The target is a bacterial DUF6883 domain-containing protein.

Target sequence: MKIPEDAIIADDKLTKYLLIHRPEDDKSKFLGLAGFDVSCADSLRDELRALAARVDAVEDGVNSQGTYYLVRGAITGPNGRSLKVVTVWIHLQADGSYRFVTLKPDKSRQP

Starting nanobody, numbered sequentially like the target: EVQLVESGGGLVQAGGSLRLSCVASGIDLEGSYMAWYRQPPGNERDWVATITRGSIYYADSVKGRFTVSRDNAKNTLYLQMNSLEPEDTATYYCWDLILDIWGQGTLVTVSS

The two are predicted to dock like this:
Amino acid sequence: MKIPEDAIIADDKLTKYLLIHRPEDDKSKFLGLAGFDVSCADSLRDELRALAARVDAVEDGVNSQGTYYLVRGAITGPNGRSLKVVTVWIHLQADGSYRFVTLKPDKSRQP
Amino acid sequence: EVQLVESGGGLVQAGGSLRLSCVASGIDLEGSYMAWYRQPPGNERDWVATITRGSIYYADSVKGRFTVSRDNAKNTLYLQMNSLEPEDTATYYCWDLILDIWGQGTLVTVSS
Repeated sequence: MKIPEDAIIADDKLTKYLLIHRPEDDKSKFLGLAGFDVSCADSLRDELRALAARVDAVEDGVNSQGTYYLVRGAITGPNGRSLKVVTVWIHLQADGSYRFVTLKPDKSRQP
Repeated sequence: EVQLVESGGGLVQAGGSLRLSCVASGIDLEGSYMAWYRQPPGNERDWVATITRGSIYYADSVKGRFTVSRDNAKNTLYLQMNSLEPEDTATYYCWDLILDIWGQGTLVTVSS
């Protein structure tokens, strides 16, 4: 199954979490390797949505908030470089929506 | 409906302490990703701390002075602020990163 096309990727998740520099738990340095920054939030959103549309989601656990899913693949940044990522999504119990939660580098060497 | 309500702000002298609370309703905070941000007067909202399912992270400017904790029985996120400095003056917000919702904020003023 694939994450639905109407899944929510919140603006603040991109601009206030993924793409801001933080001294700890920083995603922006990794994303910056492909040229993503806060001015490119729409580009990042488009890449995350495109990845979720082409790759099947894998269930990664359940808690009181809902069911977590992983989508692994590559996103291509504004500078033309590709990054291998694991994207995390949740199917919320509270309202039944699908939401983007976070991403991390995919350290796997497999294609 | 889901809401986050911050409280505990106020006026405090430099060197003092405050504990902020973020009470959640309509969602269970246990295991959720939560964050504290602050907005100094006339400035952008800055990251303060994040609590994930297994880790807690802090901005350099607050590390060692601020502590995040979670009381699952009260469905409340806390920010314990010690050794407050005038530059800590800001409106403090909690943010649920799963639902992408913000509280309304609580004002902290640190006077010298």

Every structure and binding outcome here is a computed prediction, and nothing has been measured.

## Two positions in CDR1

Would we regret ordering I27V/G31D? Not really; predicted binding is about the same. In the binder's CDR1, I27 and G31 only graze the target's Q65. V27 now rests against Q65 and D31 against the neighbouring N63, but these contacts apparently add little. We keep the starting design.

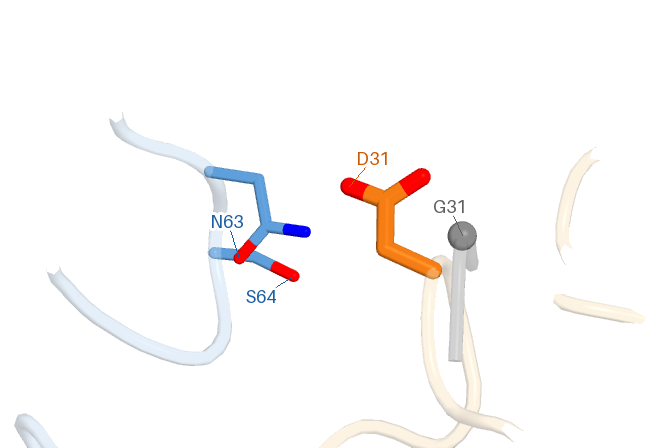
G31D near the target's N63 and S64, with the old side chain gray, the new one orange and target residues blue. In every panel, a dashed line is a polar contact in that particular model; only those that persist from model to model count as bonds in the text.

## Position 27 alone

How does I27V alone fare against the starting design? About equally, the prediction says. The shorter valine again settles against the target's Q65. Elsewhere, the binder's D28 gains packing with the target's S64, while its D100 loses a salt bridge to the target's K13. With no net benefit, the starting design stays.

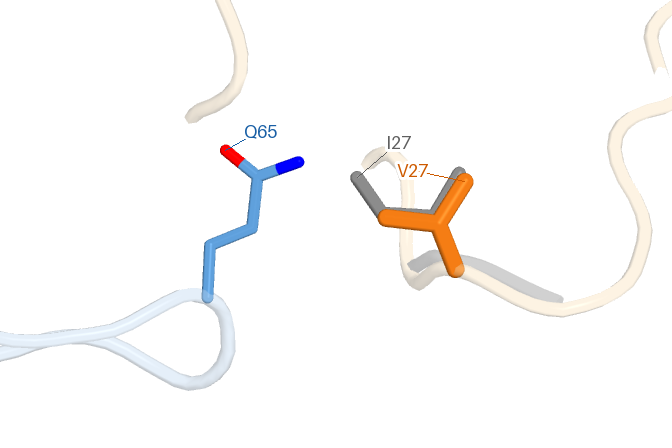
I27V beside the target's Q65.

## Proline and leucine

After Y58P/I98L, does the binder hold the target more or less avidly? Far less, by prediction, so we keep neither substitution. The backbone of Y58 in CDR2 was hydrogen-bonded to the target's E24, and I98 in CDR3 lay against the target's I90 and V101. Now no reliable binding pose emerges. Proline constrains the backbone and lacks an amide hydrogen, while leucine branches differently from isoleucine, so either could be responsible.

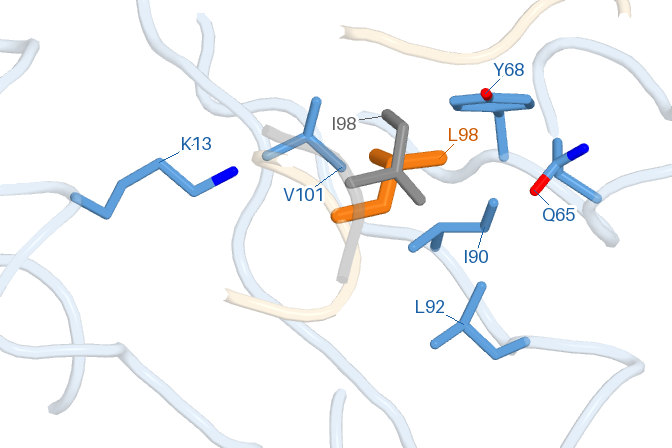
I98L among the target's Y68, I90, L92 and V101.

## Valine and tryptophan

Is it true that I27V/L99W would impair recognition? No, predicted recognition improves, and this becomes the best design so far. In CDR3, L99 touched the target's L92 and made a backbone hydrogen bond to its R99. W99 keeps both, extends to the target's A94 and D95, and hydrogen-bonds to its Q65, against which V27 also rests. Since I27V alone changed little, the broad tryptophan ring probably supplies the gain.

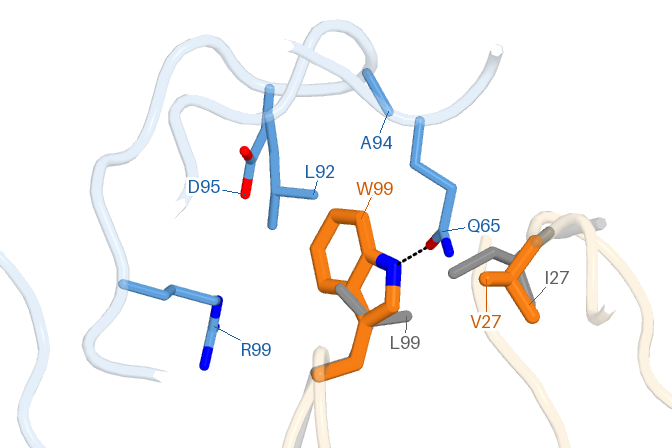
L99W/I27V with the target's Q65, L92, A94, D95 and R99.

## Arginine and isoleucine

Is complex formation favoured or disfavoured by Y57R/W99I? It is predicted to be strongly disfavoured, and we discard both. Y57 in CDR2 lay along the target's E24 and D25, and W99 covered its L92, A94 and D95. Arginine might seem suited to an acidic patch, yet the variant cannot be placed with confidence. Losing either aromatic ring could explain this.

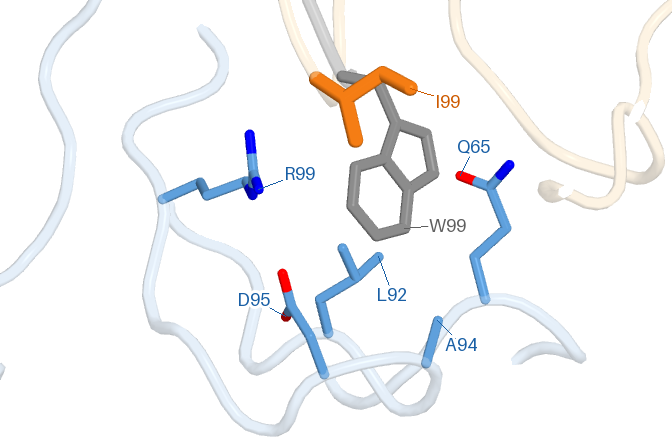
W99I with the target's Q65, L92, A94, D95 and R99.

## Position 31 alone

What does G31D do to binding on its own? It leaves predicted binding about where it was, so we retain glycine. G31 had no lasting contact, whereas D31 hydrogen-bonds along the target's N63, S64 and Q65 and leans on N63. Meanwhile, the binder's D28 loses its backbone bond to Q65. That loss, or the cost of stripping water from a carboxylate, may cancel the gains.

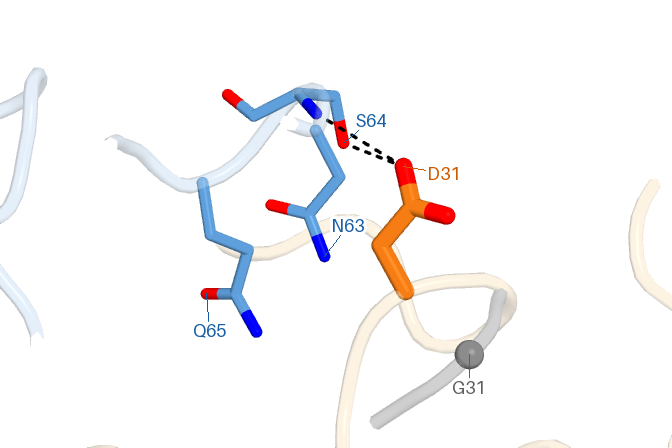
G31D beside the target's N63, S64 and Q65.

## A hydroxyl at 27

Is V27T an order we would regret? No, it improves predicted binding and becomes the best design so far. Threonine is close to valine in shape, but its hydroxyl turns simple packing against the target's Q65 into a hydrogen bond. The binder's W99 gives up its own bond to Q65. We can infer that a small polar side chain suits this glutamine better than a hydrophobic one.

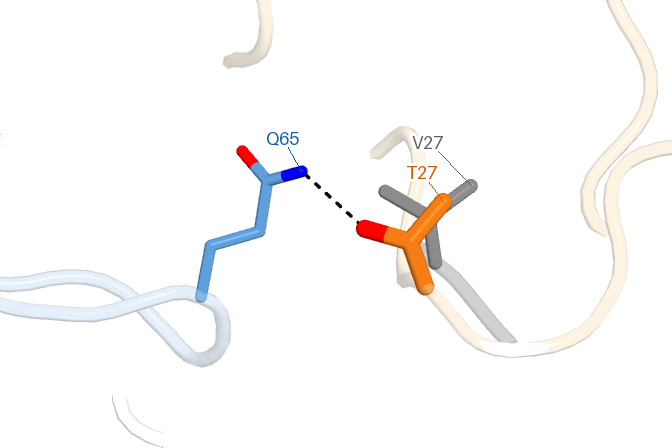
V27T beside the target's Q65.

## The aspartates of CDR3

How does D96E/D100Y compare with the best design so far? It is predicted to fare far worse, and is dropped. Position 96 only brushes the target's Q65 either way. D100 formed salt bridges with the target's K13 and R99, whereas neutral Y100 merely lies against its D12 and K13. The binder shifts, gaining hydrogen bonds to the target's R22 and D25 but losing T27's bond to Q65. The missing charge is a likely cause, though the substitutions are not separated.

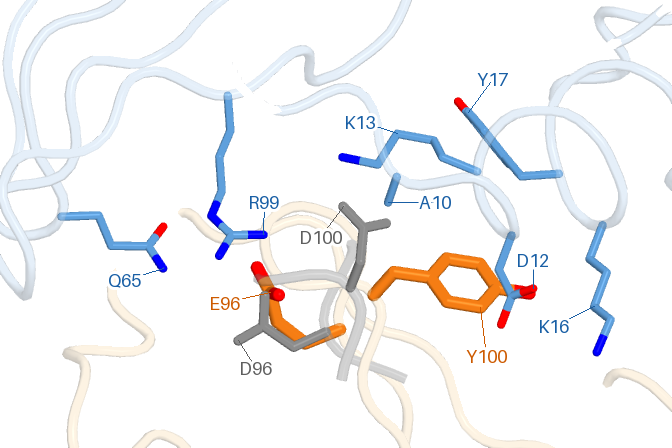
D100Y/D96E with the target's A10, D12, K13, Q65 and R99.

## Positions 50 and 97

Does T50I/L97W make binding more or less avid? Much less avid in the prediction, so neither stays. In CDR2, I50 presses on the target's Y17 and R22, which T50 scarcely reached. In CDR3, W97 keeps leucine's backbone bond to the target's K13 and its packing on Y17, and adds contacts with K13 and V101. However, the binder's Y58, W95 and D100 each lose contact. The added bulk may displace well-seated neighbours.

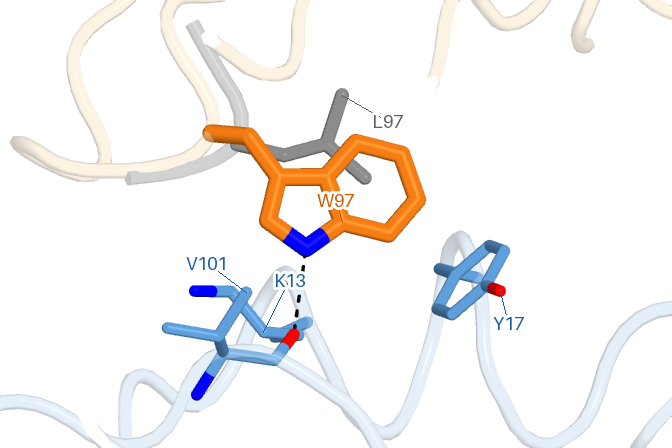
L97W with the target's K13, Y17 and V101.

## Asparagine and valine

Would D28N/T52V impair recognition? No, it is predicted to improve it, giving a new best design so far. In CDR1, N28 keeps aspartate's hydrogen bonds to the target's S64 and Q65 without the charge. Position 52 in CDR2 has no persistent target contact before or after. The binder's Y33 and R53 actually lose contact with the target's Y68, and R53 loses a salt bridge to the target's D60. The contacts do not explain the gain, and neither substitution can claim it alone.

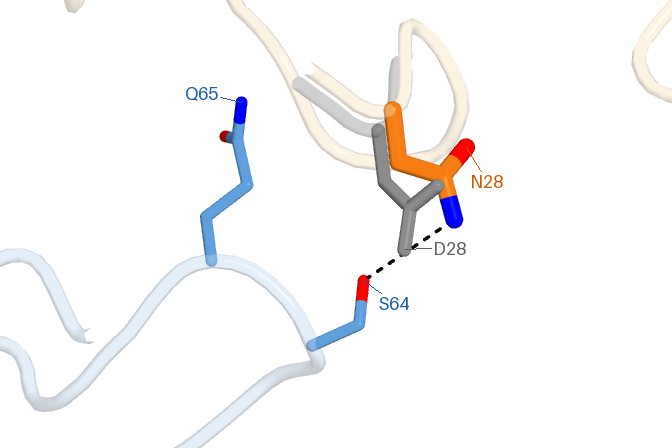
D28N beside the target's S64 and Q65.

## A charge at 95

Does W95D favour or disfavour the complex? The prediction strongly disfavours it, so tryptophan stays. W95 in CDR3 spans the target's helical D12, K13, K16 and Y17, and with aspartate no dependable pose is found. Nearby lysines might seem to invite an acid, but their long hydrocarbon stems probably make a surface better suited to a broad ring.

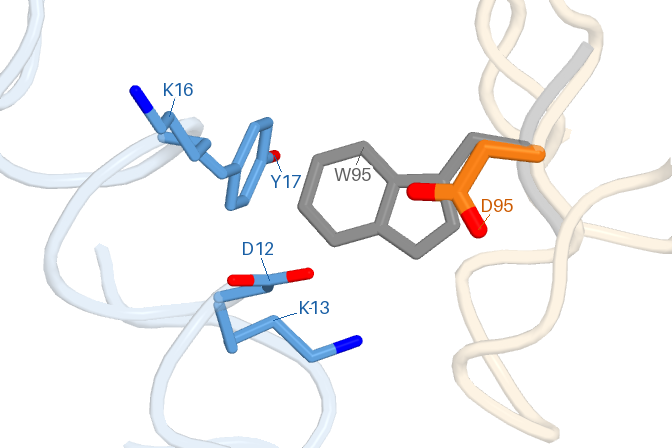
W95D with the target's D12, K13, K16 and Y17.

## Alanine in CDR2

What does R53A do to binding? It weakens predicted binding, so we keep arginine. R53 only skims the target's D60, and A53 makes no regular contact. So faint a contact hardly explains the loss, although longer-range attraction to that acidic residue may contribute.

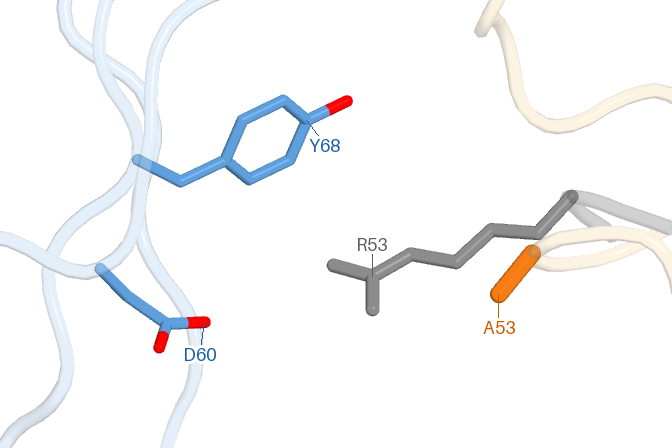
R53A near the target's D60 and Y68.

## An isomer at 97

Would we be sorry to have ordered L97I? Probably; predicted binding gets far worse, and leucine stays. L97 bonded through its backbone to the target's K13 and nestled against Y17, but the isoleucine variant has no convincing pose. The two residues are equal in size, so shape seems to matter: branching next to the backbone may disturb this part of CDR3.

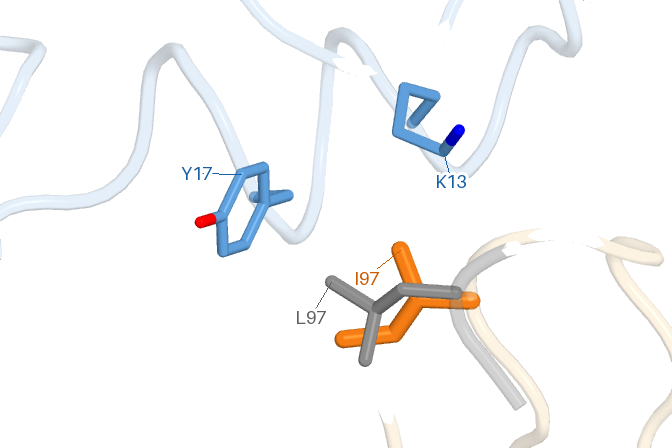
L97I with the target's K13 and Y17.

## Neighbours in CDR3

How does L97V/I98T fare against the best design so far? Far worse, as modelled, and we keep neither. L97 sat by the target's K13 and Y17, and I98 against its hydrophobic I90, L92 and V101. The variant has no reliable pose. Valine branches early, as isoleucine does, while threonine brings a hydroxyl to a greasy patch, so both are plausible causes.

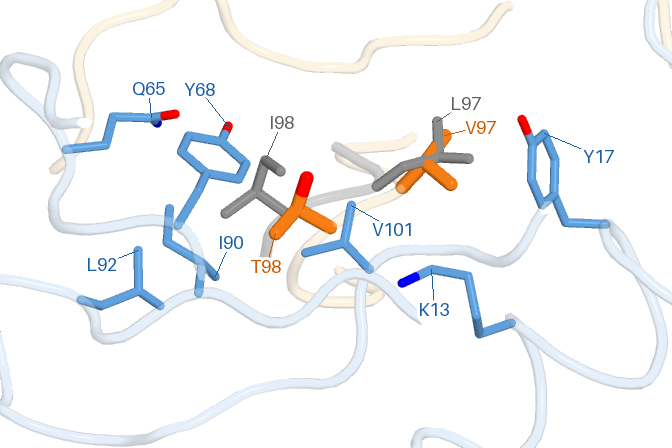
I98T/L97V laid onto the earlier design's pose, with the target's K13, Y17, I90, L92 and V101.

## A longer acid at 100

After D100E, is the target bound more or less avidly? Much less avidly, the model suggests, so aspartate stays. E100 still touches the target's A10 and pairs with its K13, but the salt bridge to its R99 is gone. Charge alone seems insufficient, and aspartate's shorter reach probably positions the carboxylate for both partners.

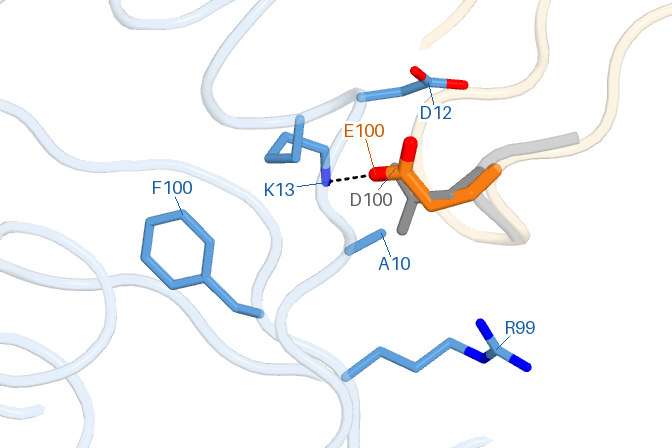
D100E with the target's A10, K13 and R99.

## Lysine and threonine

Is it true that Y57K/W95T would impair recognition? Yes, severely, according to the prediction, and both are discarded. The binder gives up Y57's ring on the target's E24 and D25 and W95's ring on its helix, and cannot be confidently positioned. The W95D result makes position 95 a suspect, but lysine may also contribute.

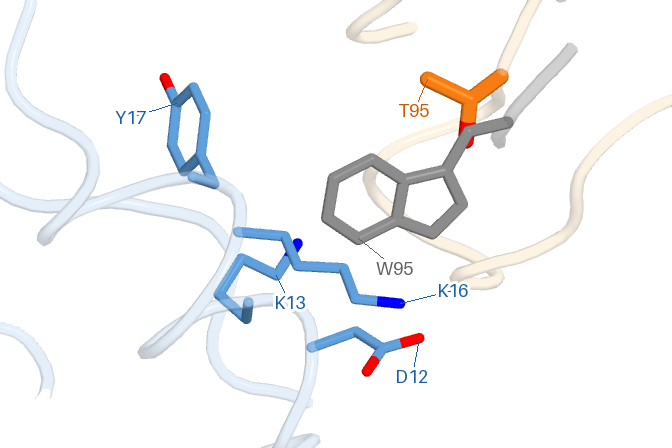
W95T with the target's D12, K13, K16 and Y17.

## Positions 28 and 57

Is complex formation favoured by N28D/Y57S? No, it is predicted to be disfavoured, so we keep N28 and Y57. The restored D28 retains the backbone bond to the target's Q65 but lacks the bond to S64, which aspartate did make in earlier designs. Small S57 touches the target's E24 but no longer reaches D25. Either loss could matter.

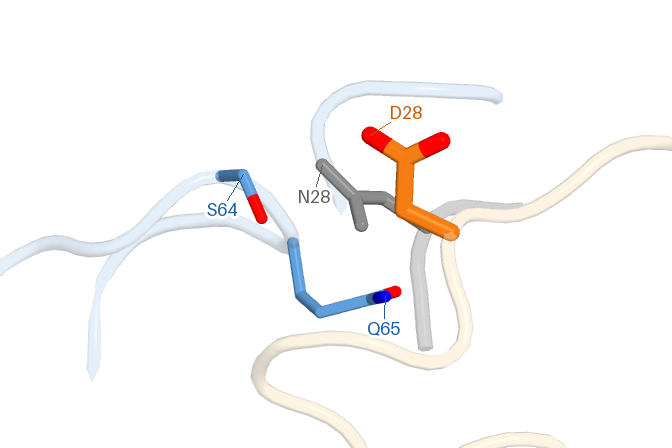
N28D beside the target's S64 and Q65.

## Glycine and leucine

What does Y58G/W95L do to binding? It greatly impairs predicted binding, and neither is kept. G58 loses the backbone bond to the target's E24, perhaps through added flexibility. L95 just grazes the target's Y17, where tryptophan also covered D12, K13 and K16. This suggests that hydrophobicity cannot replace the ring's breadth, though glycine may share the blame.

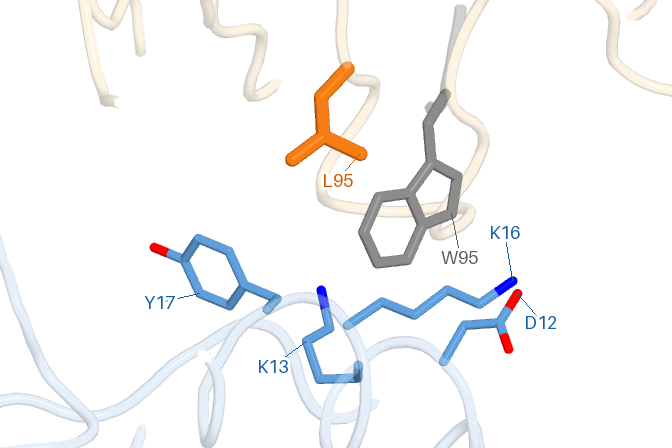
W95L with the target's D12, K13, K16 and Y17.

## What the target wants

The best design overall carries I27T/D28N/T52V/L99W and is predicted to bind far better than the start, with a confidently modelled interface.

Its sequence is: EVQLVESGGGLVQAGGSLRLSCVASGTNLEGSYMAWYRQPPGNERDWVATIVRGSIYYADSVKGRFTVSRDNAKNTLYLQMNSLEPEDTATYYCWDLIWDIWGQGTLVTVSS

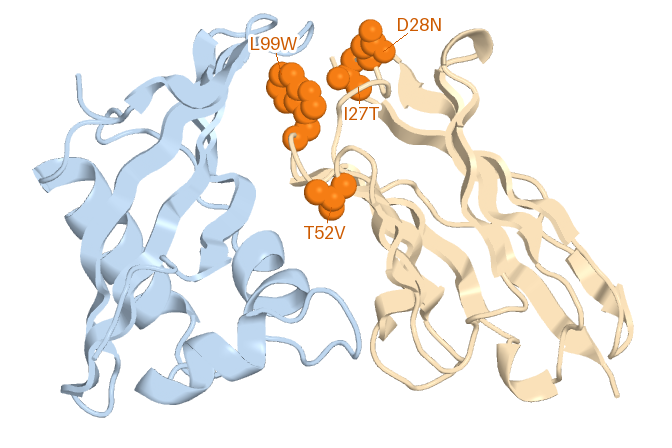
The final complex, with the target pale blue, the binder pale orange and side chains that differ from the start as orange spheres.

The predictions favour a closely fitted CDR3. They want a broad ring, W95, on the target's D12, K13, K16 and Y17, with leucine at 97 against Y17. Hydrophobic I98 meets the target's I90, L92 and V101, large W99 covers its L92, A94 and D95, and the short acid D100 pairs with its K13 and R99.

Around this core, they favour small, neutral hydrogen-bonding residues at 27 and 28 for the target's S64 and Q65, though N28 improved the design only in company with V52. They favour keeping R53, along with Y57 and Y58 beside the target's acidic loop, although neither tyrosine was changed alone. The framework, never varied, also takes part: the binder's Y37 and W102 meet the target's K16, W47 its R22 and P23, and K63 its E24.

The predictions argue against shrinking position 95, reshaping 97, and lengthening or neutralising 100. Even conservative swaps can be costly there, and extra contacts, as at 31, need not improve predicted binding.